The target is subunit F of an A-type ATP synthase from the TACK group of archaea. The site considered here spans its N-terminal region and two helix ends with their adjoining loops.

Target sequence: MLEVEELKIVAIGDEDAVAGFKLAGVSEGKVAKTPEEVEAALKEAARDEEVAVVIITEDVASKAPSLLQELYLRPRPAIVEVPSKSGAVEEREDPIRELLRRAIGVEVSVG

Starting antibody Fv: VH: EVQLVESGGGLVQPKGSLKLSCAASGFTFSDYRMNWVRQAPGKGLEWVARIRDKANNYVTYYADSVKDRFTISRDDSQSMLYLQMNNLKTEDTAMYYCVRGSFDYWGQGTSVTVSS VL: DIQMTQSPASLSASVGETVTITCRASGNIIGQLAWFQQKQGKSPQLLVYNAALLEDGVPSRFSGSGSGTQYSLKINSLQPEDFGSYYCQHNYGFPRTFGGGTKLEIK

Modelled complex:
Amino acid sequence: MLEVEELKIVAIGDEDAVAGFKLAGVSEGKVAKTPEEVEAALKEAARDEEVAVVIITEDVASKAPSLLQELYLRPRPAIVEVPSKSGAVEEREDPIRELLRRAIGVEVSVG
Amino acid sequence: EVQLVESGGGLVQPKGSLKLSCAASGFTFSDYRMNWVRQAPGKGLEWVARIRDKANNYVTYYADSVKDRFTISRDDSQSMLYLQMNNLKTEDTAMYYCVRGSFDYWGQGTSVTVSS
Amino acid sequence: DIQMTQSPASLSASVGETVTITCRASGNIIGQLAWFQQKQGKSPQLLVYNAALLEDGVPSRFSGSGSGTQYSLKINSLQPEDFGSYYCQHNYGFPRTFGGGTKLEIK
Repeated sequence: MLEVEELKIVAIGDEDAVAGFKLAGVSEGKVAKTPEEVEAALKEAARDEEVAVVIITEDVASKAPSLLQELYLRPRPAIVEVPSKSGAVEEREDPIRELLRRAIGVEVSVG
Repeated sequence: EVQLVESGGGLVQPKGSLKLSCAASGFTFSDYRMNWVRQAPGKGLEWVARIRDKANNYVTYYADSVKDRFTISRDDSQSMLYLQMNNLKTEDTAMYYCVRGSFDYWGQGTSVTVSS
Repeated sequence: DIQMTQSPASLSASVGETVTITCRASGNIIGQLAWFQQKQGKSPQLLVYNAALLEDGVPSRFSGSGSGTQYSLKINSLQPEDFGSYYCQHNYGFPRTFGGGTKLEIK
């Protein structure tokens, strides 16, 4: 029988975006800013069979368009692009939860 | 540079025990799931066991052929992966490889021979 | 358990030829398939992951394809260094199973 417990969501973006998504309950974040870093982060997430969803900010996603096009063809991981302007996030738990809800329809616990 | 170096292989009699070690370097070991894969002489590859990383509570998985006889473990403070092999059988004869979680890096292997 | 049926078991080809190796999974593995190359006396090396993504440093003459239960590795314009054994592996659940291998030999 297939065992699929503890599937992960990975966030990819700049330092502020990753910090915000981790506060919203995303299990792992990869800070990536250059095209090379973005491709590396996406490939690492794609290799990991425990990763079900990759959340990537639009500004960062624009740096690896060809790889993202390939990943969209795959049933997993699901790639979700989200707005890059999270602004100051000192009070952003609800906005980040709302972005996740809109993007993937998943309720995320915030600690 | 990622390196995985296996040791502890050798000749052992049926029903004997042996403990394999794998020294890891060049990456943050505690962040990675790890596997053992074996290859009998002249045969194909067989996945043996997997242990998840600390963040995933070190959950372990085993092939049916070794379940209840083999135990995978790790020591993150020393960057070591282990395979305790008990009640060995002749069909356990193989080269044993230490393999990083996504199968992207493999050690050179350590040879285990189970023979009377 | 998902079984991987790999074919052919052996294949003879000349430098410059194009070859295709196939794997069939006994159940849908949703593209969770990798290809490995093992040269004689060496450890396996990852070539392709997630069915079609090339590992860094792998020449572009290698390509993977497939979905569902059917997957292929294609090697265009074979080079002398490509001869050896090839294995597929699924990573869709447990146990992780390998195909039986394909030995690619020079004709």

All structures and binding changes described here are computed, and none is measured. Numbering is sequential along each chain. Antibody residues are marked heavy or light, and unmarked residues belong to the target.

Round 1. The starting antibody has no reliable pose, so its contacts are unknown. What does heavy p.Arg33Lys in CDR-H1 do?

Prediction: The rank is essentially unchanged, and the starting design remains the current lead. The mutation preserves the positive charge, and the pose stays uncertain.

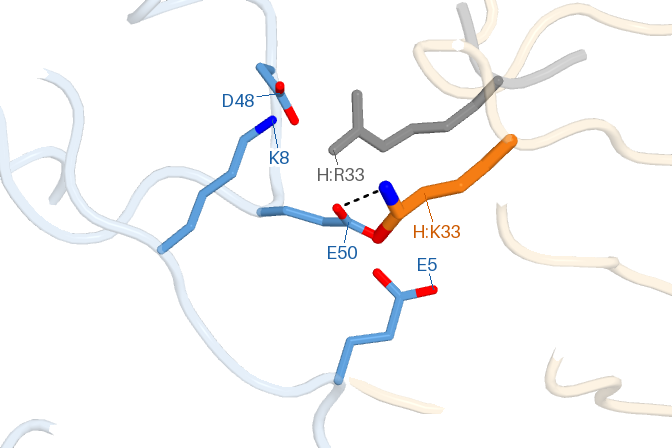
Heavy p.Arg33Lys, with the old side chain gray, the new one orange, and target Glu5, Lys8, Asp48 and Glu50 blue. These views use one predicted model apiece and draw its polar contacts as dashes; the text counts only contacts that most of the models share.

Round 2. Still without known contacts, how does light p.Asn50Asp/p.Asp56Tyr in CDR-L2 fare?

Prediction: It ranks lower and is dropped. No dependable pose emerges to explain why.

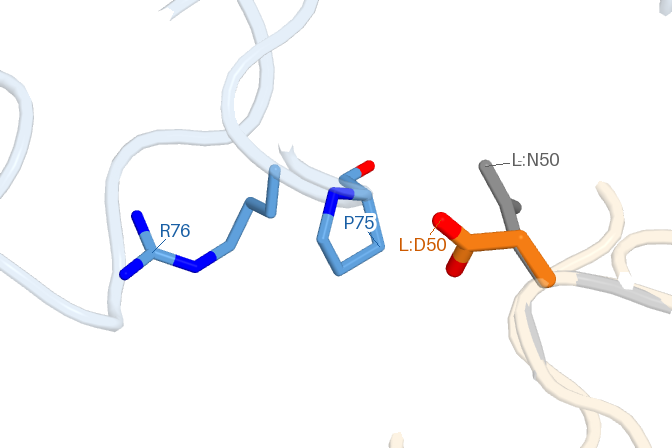
Light p.Asn50Asp with Pro75 and Arg76, the old binder overlaid on the new pose.

Round 3. Heavy Asn56 in CDR-H2 likewise has no assignable partner. What follows from heavy p.Asn56Asp?

Prediction: Predicted affinity increases, and this becomes the current lead. A credible pose appears, with the aspartate forming a salt bridge to Lys8. That attraction plausibly outweighs repulsion from nearby Glu50.

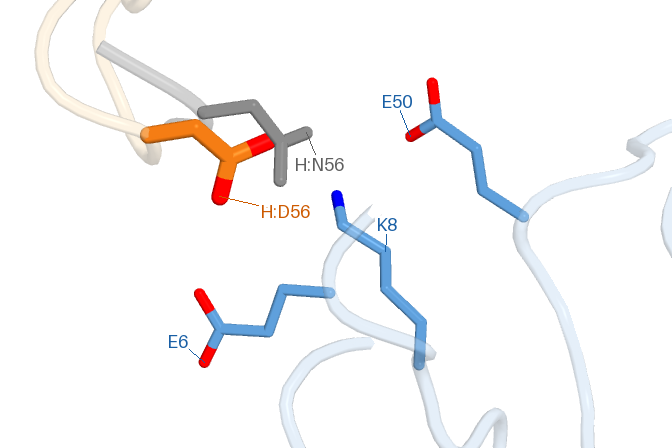
Heavy p.Asn56Asp with Glu6, Lys8 and Glu50.

Round 4. Light Ile30 in CDR-L1 rests against Pro75 and Arg76. What is the effect of light p.Ile30Asn?

Prediction: The variant is a better predicted binder and is kept. Asparagine retains the Pro75 contact. Elsewhere, heavy Tyr32 gains a hydrogen bond to Glu44, light Gln32 gains one to Arg76, and light Asn50 settles against Arg74. A polar residue here may let the neighboring loops seat better.

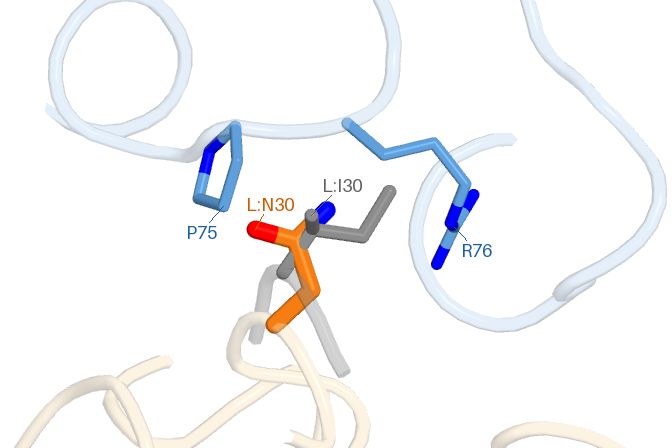
Light p.Ile30Asn with Pro75 and Arg76.

Round 5. Light Asn30 touches Pro75, while light Asn50 contacts Arg74 and hydrogen-bonds to the Arg76 backbone. What about light p.Asn30Pro/p.Asn50Gln?

Prediction: Predicted affinity falls, so the current lead stands. Glutamine adds hydrogen bonds to Ala46 and Arg74, but proline only grazes Pro75, and light Gln32 loses its packing against Arg76. Those losses may dominate, though neither mutation is tested alone.

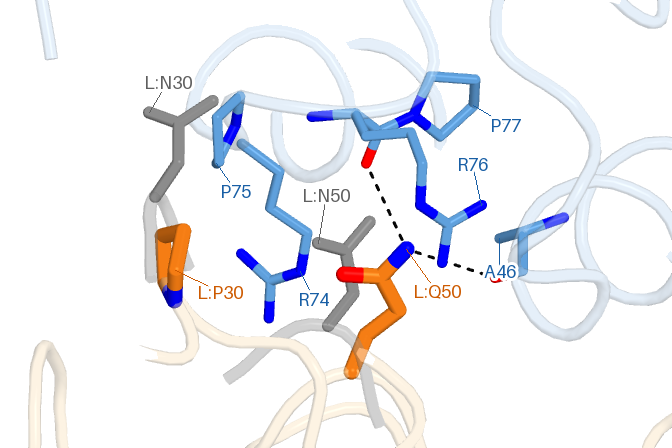
Light p.Asn30Pro/p.Asn50Gln with Ala46 and Arg74 to Pro77.

Round 6. Heavy Arg50 in CDR-H2 forms salt bridges with Glu5 and Glu49, heavy Ser102 in CDR-H3 lies against Arg47, and light Asp56 pairs with Lys43. How does heavy p.Arg50Ile/p.Ser102Phe with light p.Asp56Leu compare?

Prediction: It ranks far lower and is discarded. The pose becomes unreliable, perhaps because hydrophobic side chains cannot replace the salt bridges.

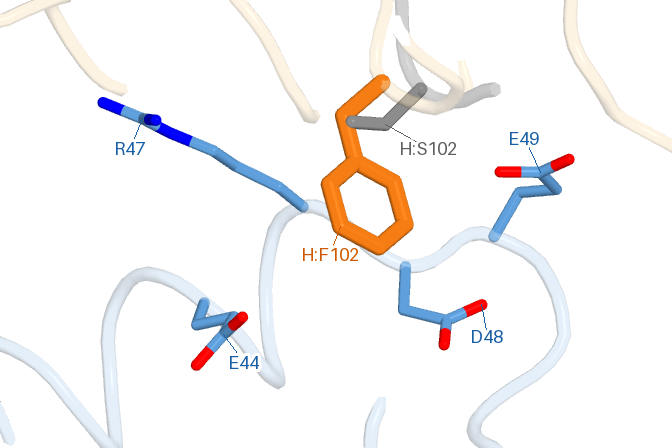
Heavy p.Ser102Phe with Glu44, Arg47, Asp48 and Glu49.

Round 7. Heavy Arg33 forms salt bridges with Asp48 and Glu50, close to the similarly charged Lys8. What does heavy p.Arg33Tyr do?

Prediction: Predicted affinity decreases sharply, and arginine stays. The antibody can no longer be placed with confidence, suggesting that the acidic loop needs this positive partner.

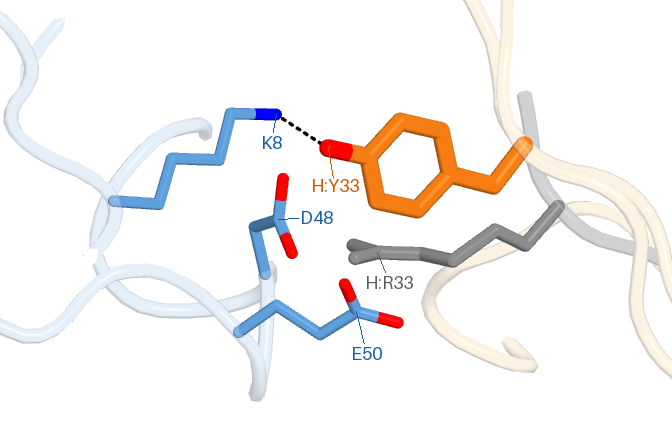
Heavy p.Arg33Tyr with Lys8, Asp48 and Glu50.

Round 8. Heavy Ser102 contacts Arg47, light Asn30 contacts Pro75, and light Asn91 in CDR-L3 contacts Glu49. What comes of heavy p.Ser102Gln with light p.Asn30Gln/p.Asn91Glu?

Prediction: This is a much poorer predicted binder and is set aside. No trustworthy pose remains. Repulsion between the new glutamate and Glu49 is one possible cause.

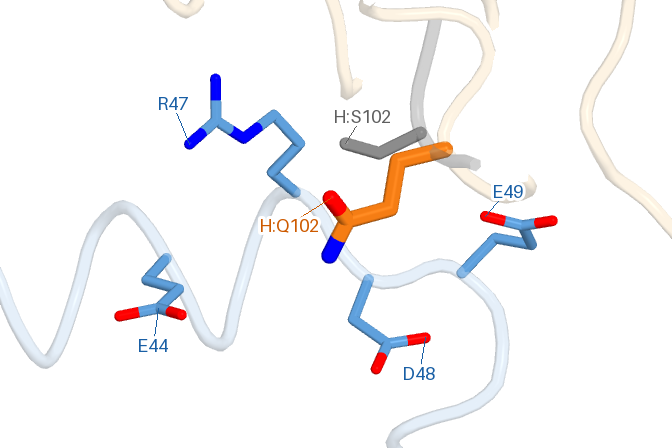
Heavy p.Ser102Gln with Glu44, Arg47, Asp48 and Glu49.

Round 9. Heavy Arg33 still pairs with Asp48 and Glu50. How does heavy p.Arg33Ser fare?

Prediction: It is expected to be a weaker binder and is not kept. Serine hydrogen-bonds to Glu50, but the pose moves and light Asn50 stops packing against Arg74. A neutral hydroxyl seems a poor substitute for the salt bridges.

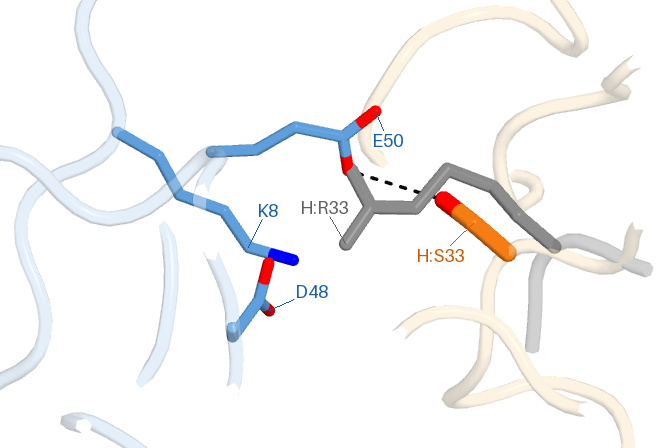
Heavy p.Arg33Ser with Lys8, Asp48 and Glu50.

Round 10. Light Gln32 in CDR-L1 leans on Arg76 and hydrogen-bonds to it, while light Asn91 meets Glu49. What follows from light p.Gln32Asn/p.Asn91Leu?

Prediction: Predicted affinity rises, and both mutations carry forward. The shorter amide keeps the Arg76 hydrogen bond, leucine lies against Glu49, and light Asn50 gains a hydrogen bond to the Ala46 backbone. Together they may allow a closer fit.

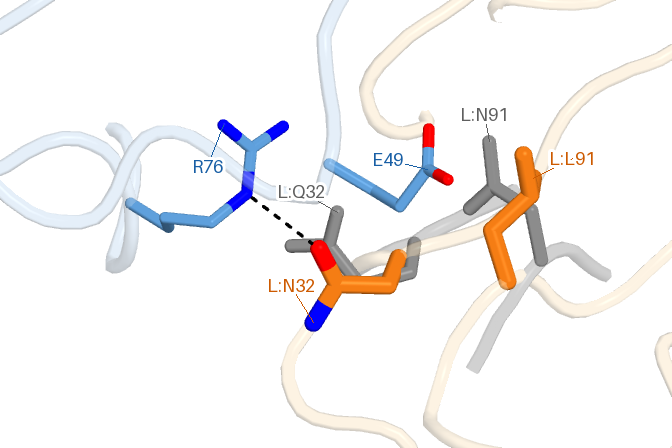
Light p.Gln32Asn/p.Asn91Leu with Glu49 and Arg76.

Round 11. Light Gly93 in CDR-L3 makes no consistent target contact. What does light p.Gly93Ser do?

Prediction: The rank holds about level, so the current lead is unchanged. Serine just brushes Met1 and light Phe94 reaches Glu3, apparently to little benefit.

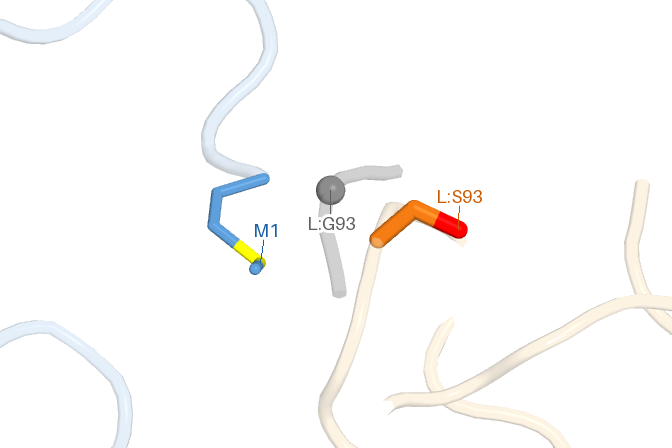
Light p.Gly93Ser with Met1.

Round 12. In CDR-L3, light Gly93 and light Phe94 lack lasting contacts, while light Arg96 forms a salt bridge with Glu49. How does light p.Gly93Ser/p.Phe94Arg/p.Arg96Phe compare?

Prediction: It is expected to be a stronger binder and becomes the current lead. Serine sits against Met1, the new arginine pairs with Glu6, and phenylalanine skims Leu2. Glu49 finds new partners in heavy Arg33 and heavy Ser102. Since serine alone changed little, the gain probably involves one or both of the other mutations, which relocate a positive charge.

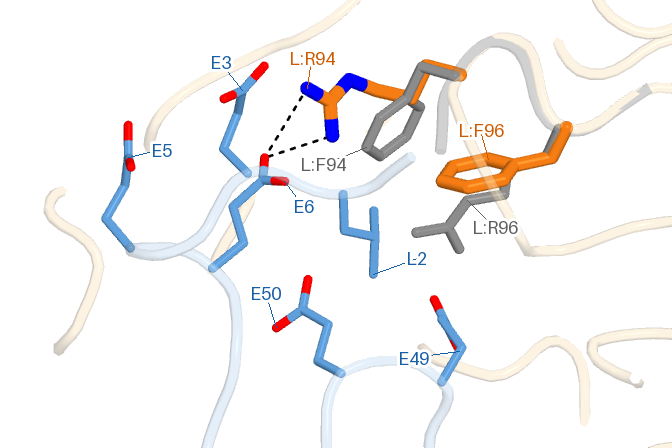
Light p.Phe94Arg/p.Arg96Phe with target residues including Leu2, Glu6 and Glu49.

Round 13. Light Leu91 rests against Glu49. What is the effect of light p.Leu91Glu?

Prediction: Predicted affinity falls steeply, and leucine is retained. Glutamate makes only glancing contact with Arg47, Glu49 and Arg76. The antibody shifts, and heavy Arg33 trades Glu50 for Glu44. An acid facing Glu49 is probably repelled, consistent with round 8.

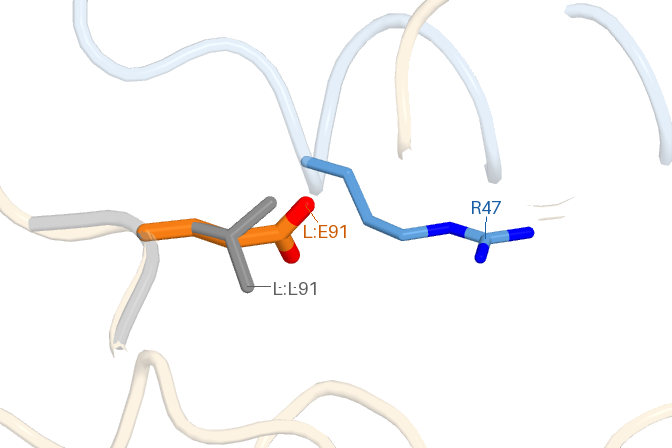
Light p.Leu91Glu with Arg47, the old binder overlaid on the new pose.

Round 14. Heavy Arg33 now forms salt bridges with Asp48, Glu49 and Glu50. What does heavy p.Arg33Tyr do in this setting?

Prediction: The variant ranks far lower and is dropped. Tyrosine hydrogen-bonds to Asp48 and touches Glu50, but heavy Tyr61 loses its bond to Glu6 and CDR-L3 loses packing against Met1. The ring apparently cannot compensate for the missing charge.

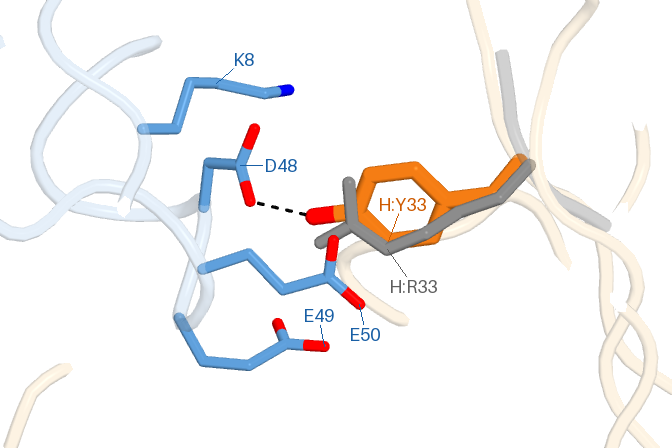
Heavy p.Arg33Tyr with Lys8, Asp48, Glu49 and Glu50.

Round 15. Heavy Asp53 in CDR-H2 has no regular target partner. What about heavy p.Asp53Ser?

Prediction: Predicted affinity stays about the same, and the mutation is not adopted. Serine also lacks a partner. Heavy Asp56 regains its Lys8 salt bridge, absent in the current lead, while heavy Arg52 nears that same positive lysine. The effects may cancel.

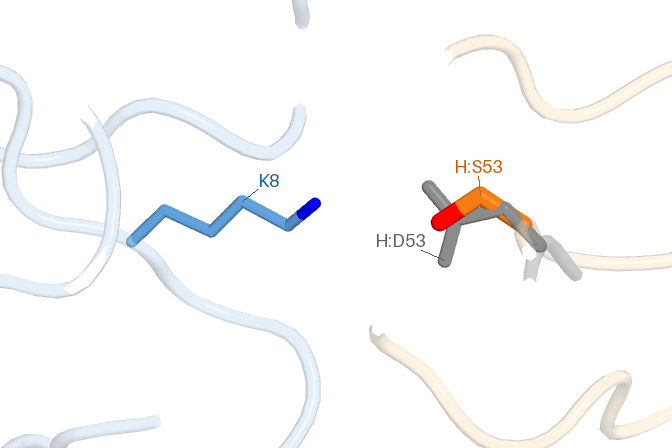
Heavy p.Asp53Ser with Lys8.

Round 16. Light Asn30 touches Pro75, and light Asn50 hydrogen-bonds with Ala46, Arg74 and Arg76. How does light p.Asn30Glu/p.Asn50Trp fare?

Prediction: It is a far poorer predicted binder, so both asparagines stay. The pose is no longer well defined. Tryptophan may be too bulky for this hydrogen-bonding position, although glutamate could also contribute.

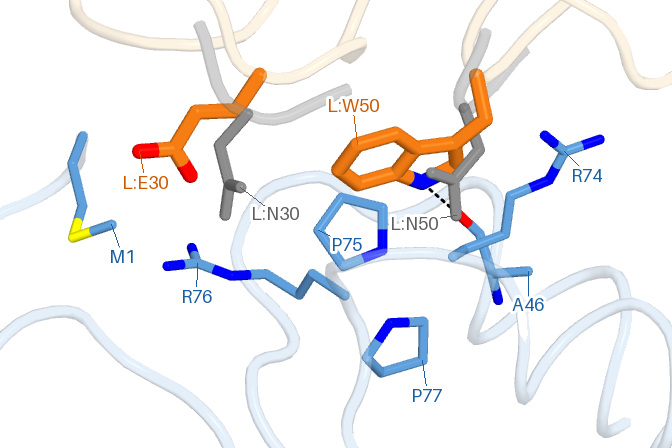
Light p.Asn30Glu/p.Asn50Trp with Met1, Ala46 and Arg74 to Pro77.

Round 17. Heavy Arg33 engages the acidic loop, while light Gly31 in CDR-L1 and light Ala52 in CDR-L2 graze Arg74. What comes of heavy p.Arg33Thr with light p.Gly31Pro/p.Ala52Gly?

Prediction: Predicted affinity decreases greatly, and the current lead stands. In an altered pose, threonine has no stable contact, proline meets Pro75, and glycine skims Arg74. Heavy Arg52 picks up Asp48, but heavy Arg50 loses Glu50. Earlier rounds make the missing arginine the likeliest cause.

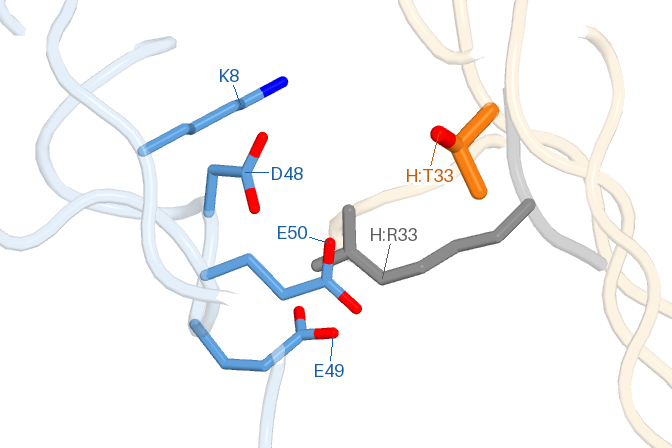
Heavy p.Arg33Thr with Lys8, Asp48, Glu49 and Glu50.

Round 18. Heavy Tyr32 in CDR-H1 hydrogen-bonds to Glu44, heavy Ser102 touches Arg47 and bonds to Glu49, and light Tyr92 in CDR-L3 pairs backbone to backbone with Met1 and Leu2. What follows from heavy p.Tyr32Trp/p.Ser102Val with light p.Tyr92Phe?

Prediction: It ranks much lower and is discarded. No convincing pose survives. Each mutation removes a hydroxyl, and the heavy-chain losses may matter most, since phenylalanine could still make the backbone bonds.

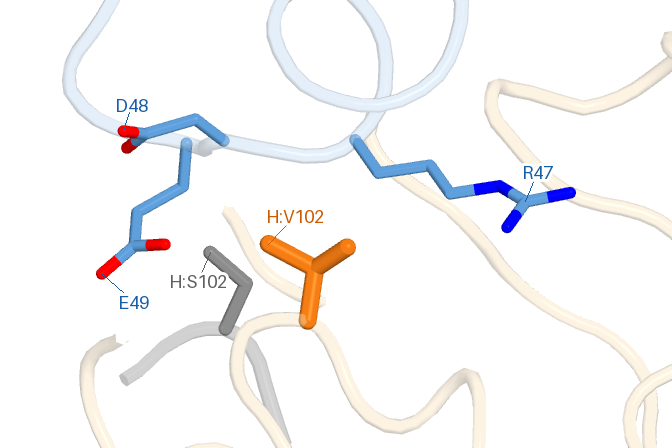
Heavy p.Ser102Val with Arg47, Asp48 and Glu49.

The best design is the one from round 12, a far better predicted binder than the start, with a confidently modelled interface. It carries heavy p.Asn56Asp and light p.Ile30Asn/p.Gln32Asn/p.Asn91Leu/p.Gly93Ser/p.Phe94Arg/p.Arg96Phe.

Final sequence: VH: EVQLVESGGGLVQPKGSLKLSCAASGFTFSDYRMNWVRQAPGKGLEWVARIRDKADNYVTYYADSVKDRFTISRDDSQSMLYLQMNNLKTEDTAMYYCVRGSFDYWGQGTSVTVSS VL: DIQMTQSPASLSASVGETVTITCRASGNINGNLAWFQQKQGKSPQLLVYNAALLEDGVPSRFSGSGSGTQYSLKINSLQPEDFGSYYCQHLYSRPFTFGGGTKLEIK

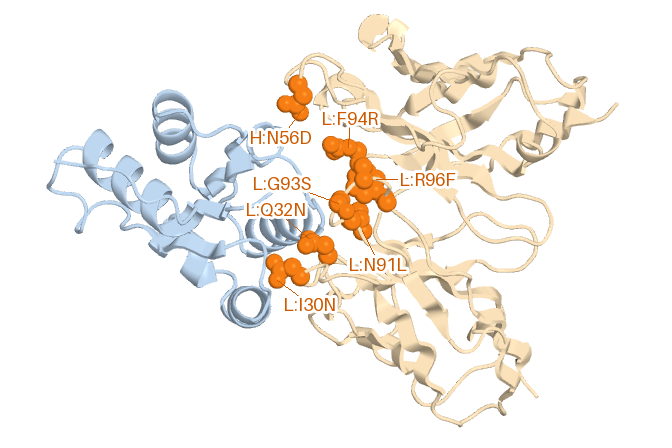
The final complex, with the target pale blue, the binder pale orange, and side chains that differ from the start as orange spheres.

The predictions favor positive charge facing Asp48, Glu49 and Glu50, supplied by heavy Arg33, heavy Arg50 and heavy Arg52, with light Arg94 reaching Glu6. Acids suit positions near the target's basic residues: light Glu55 by Arg47, light Asp56 by Lys43, and heavy Asp56 by Lys8, although that last bridge comes and goes.

They also favor compact amides along Arg74 to Arg76, at light positions 30, 32 and 50, and hydroxyls at heavy positions 32 and 102 for Glu44 and Glu49. Light Leu91 provides uncharged packing against Glu49, while light Tyr92 and light Ser93 hold the target's N-terminus. Many of these preferences rest on modelled contacts or combined mutations.

The clearest things to avoid are a neutral residue at heavy position 33 and an acid at light position 91. Combinations that enlarge heavy Ser102 or light Asn50, or that strip several polar contacts in favor of hydrophobic side chains, are also predicted to weaken binding.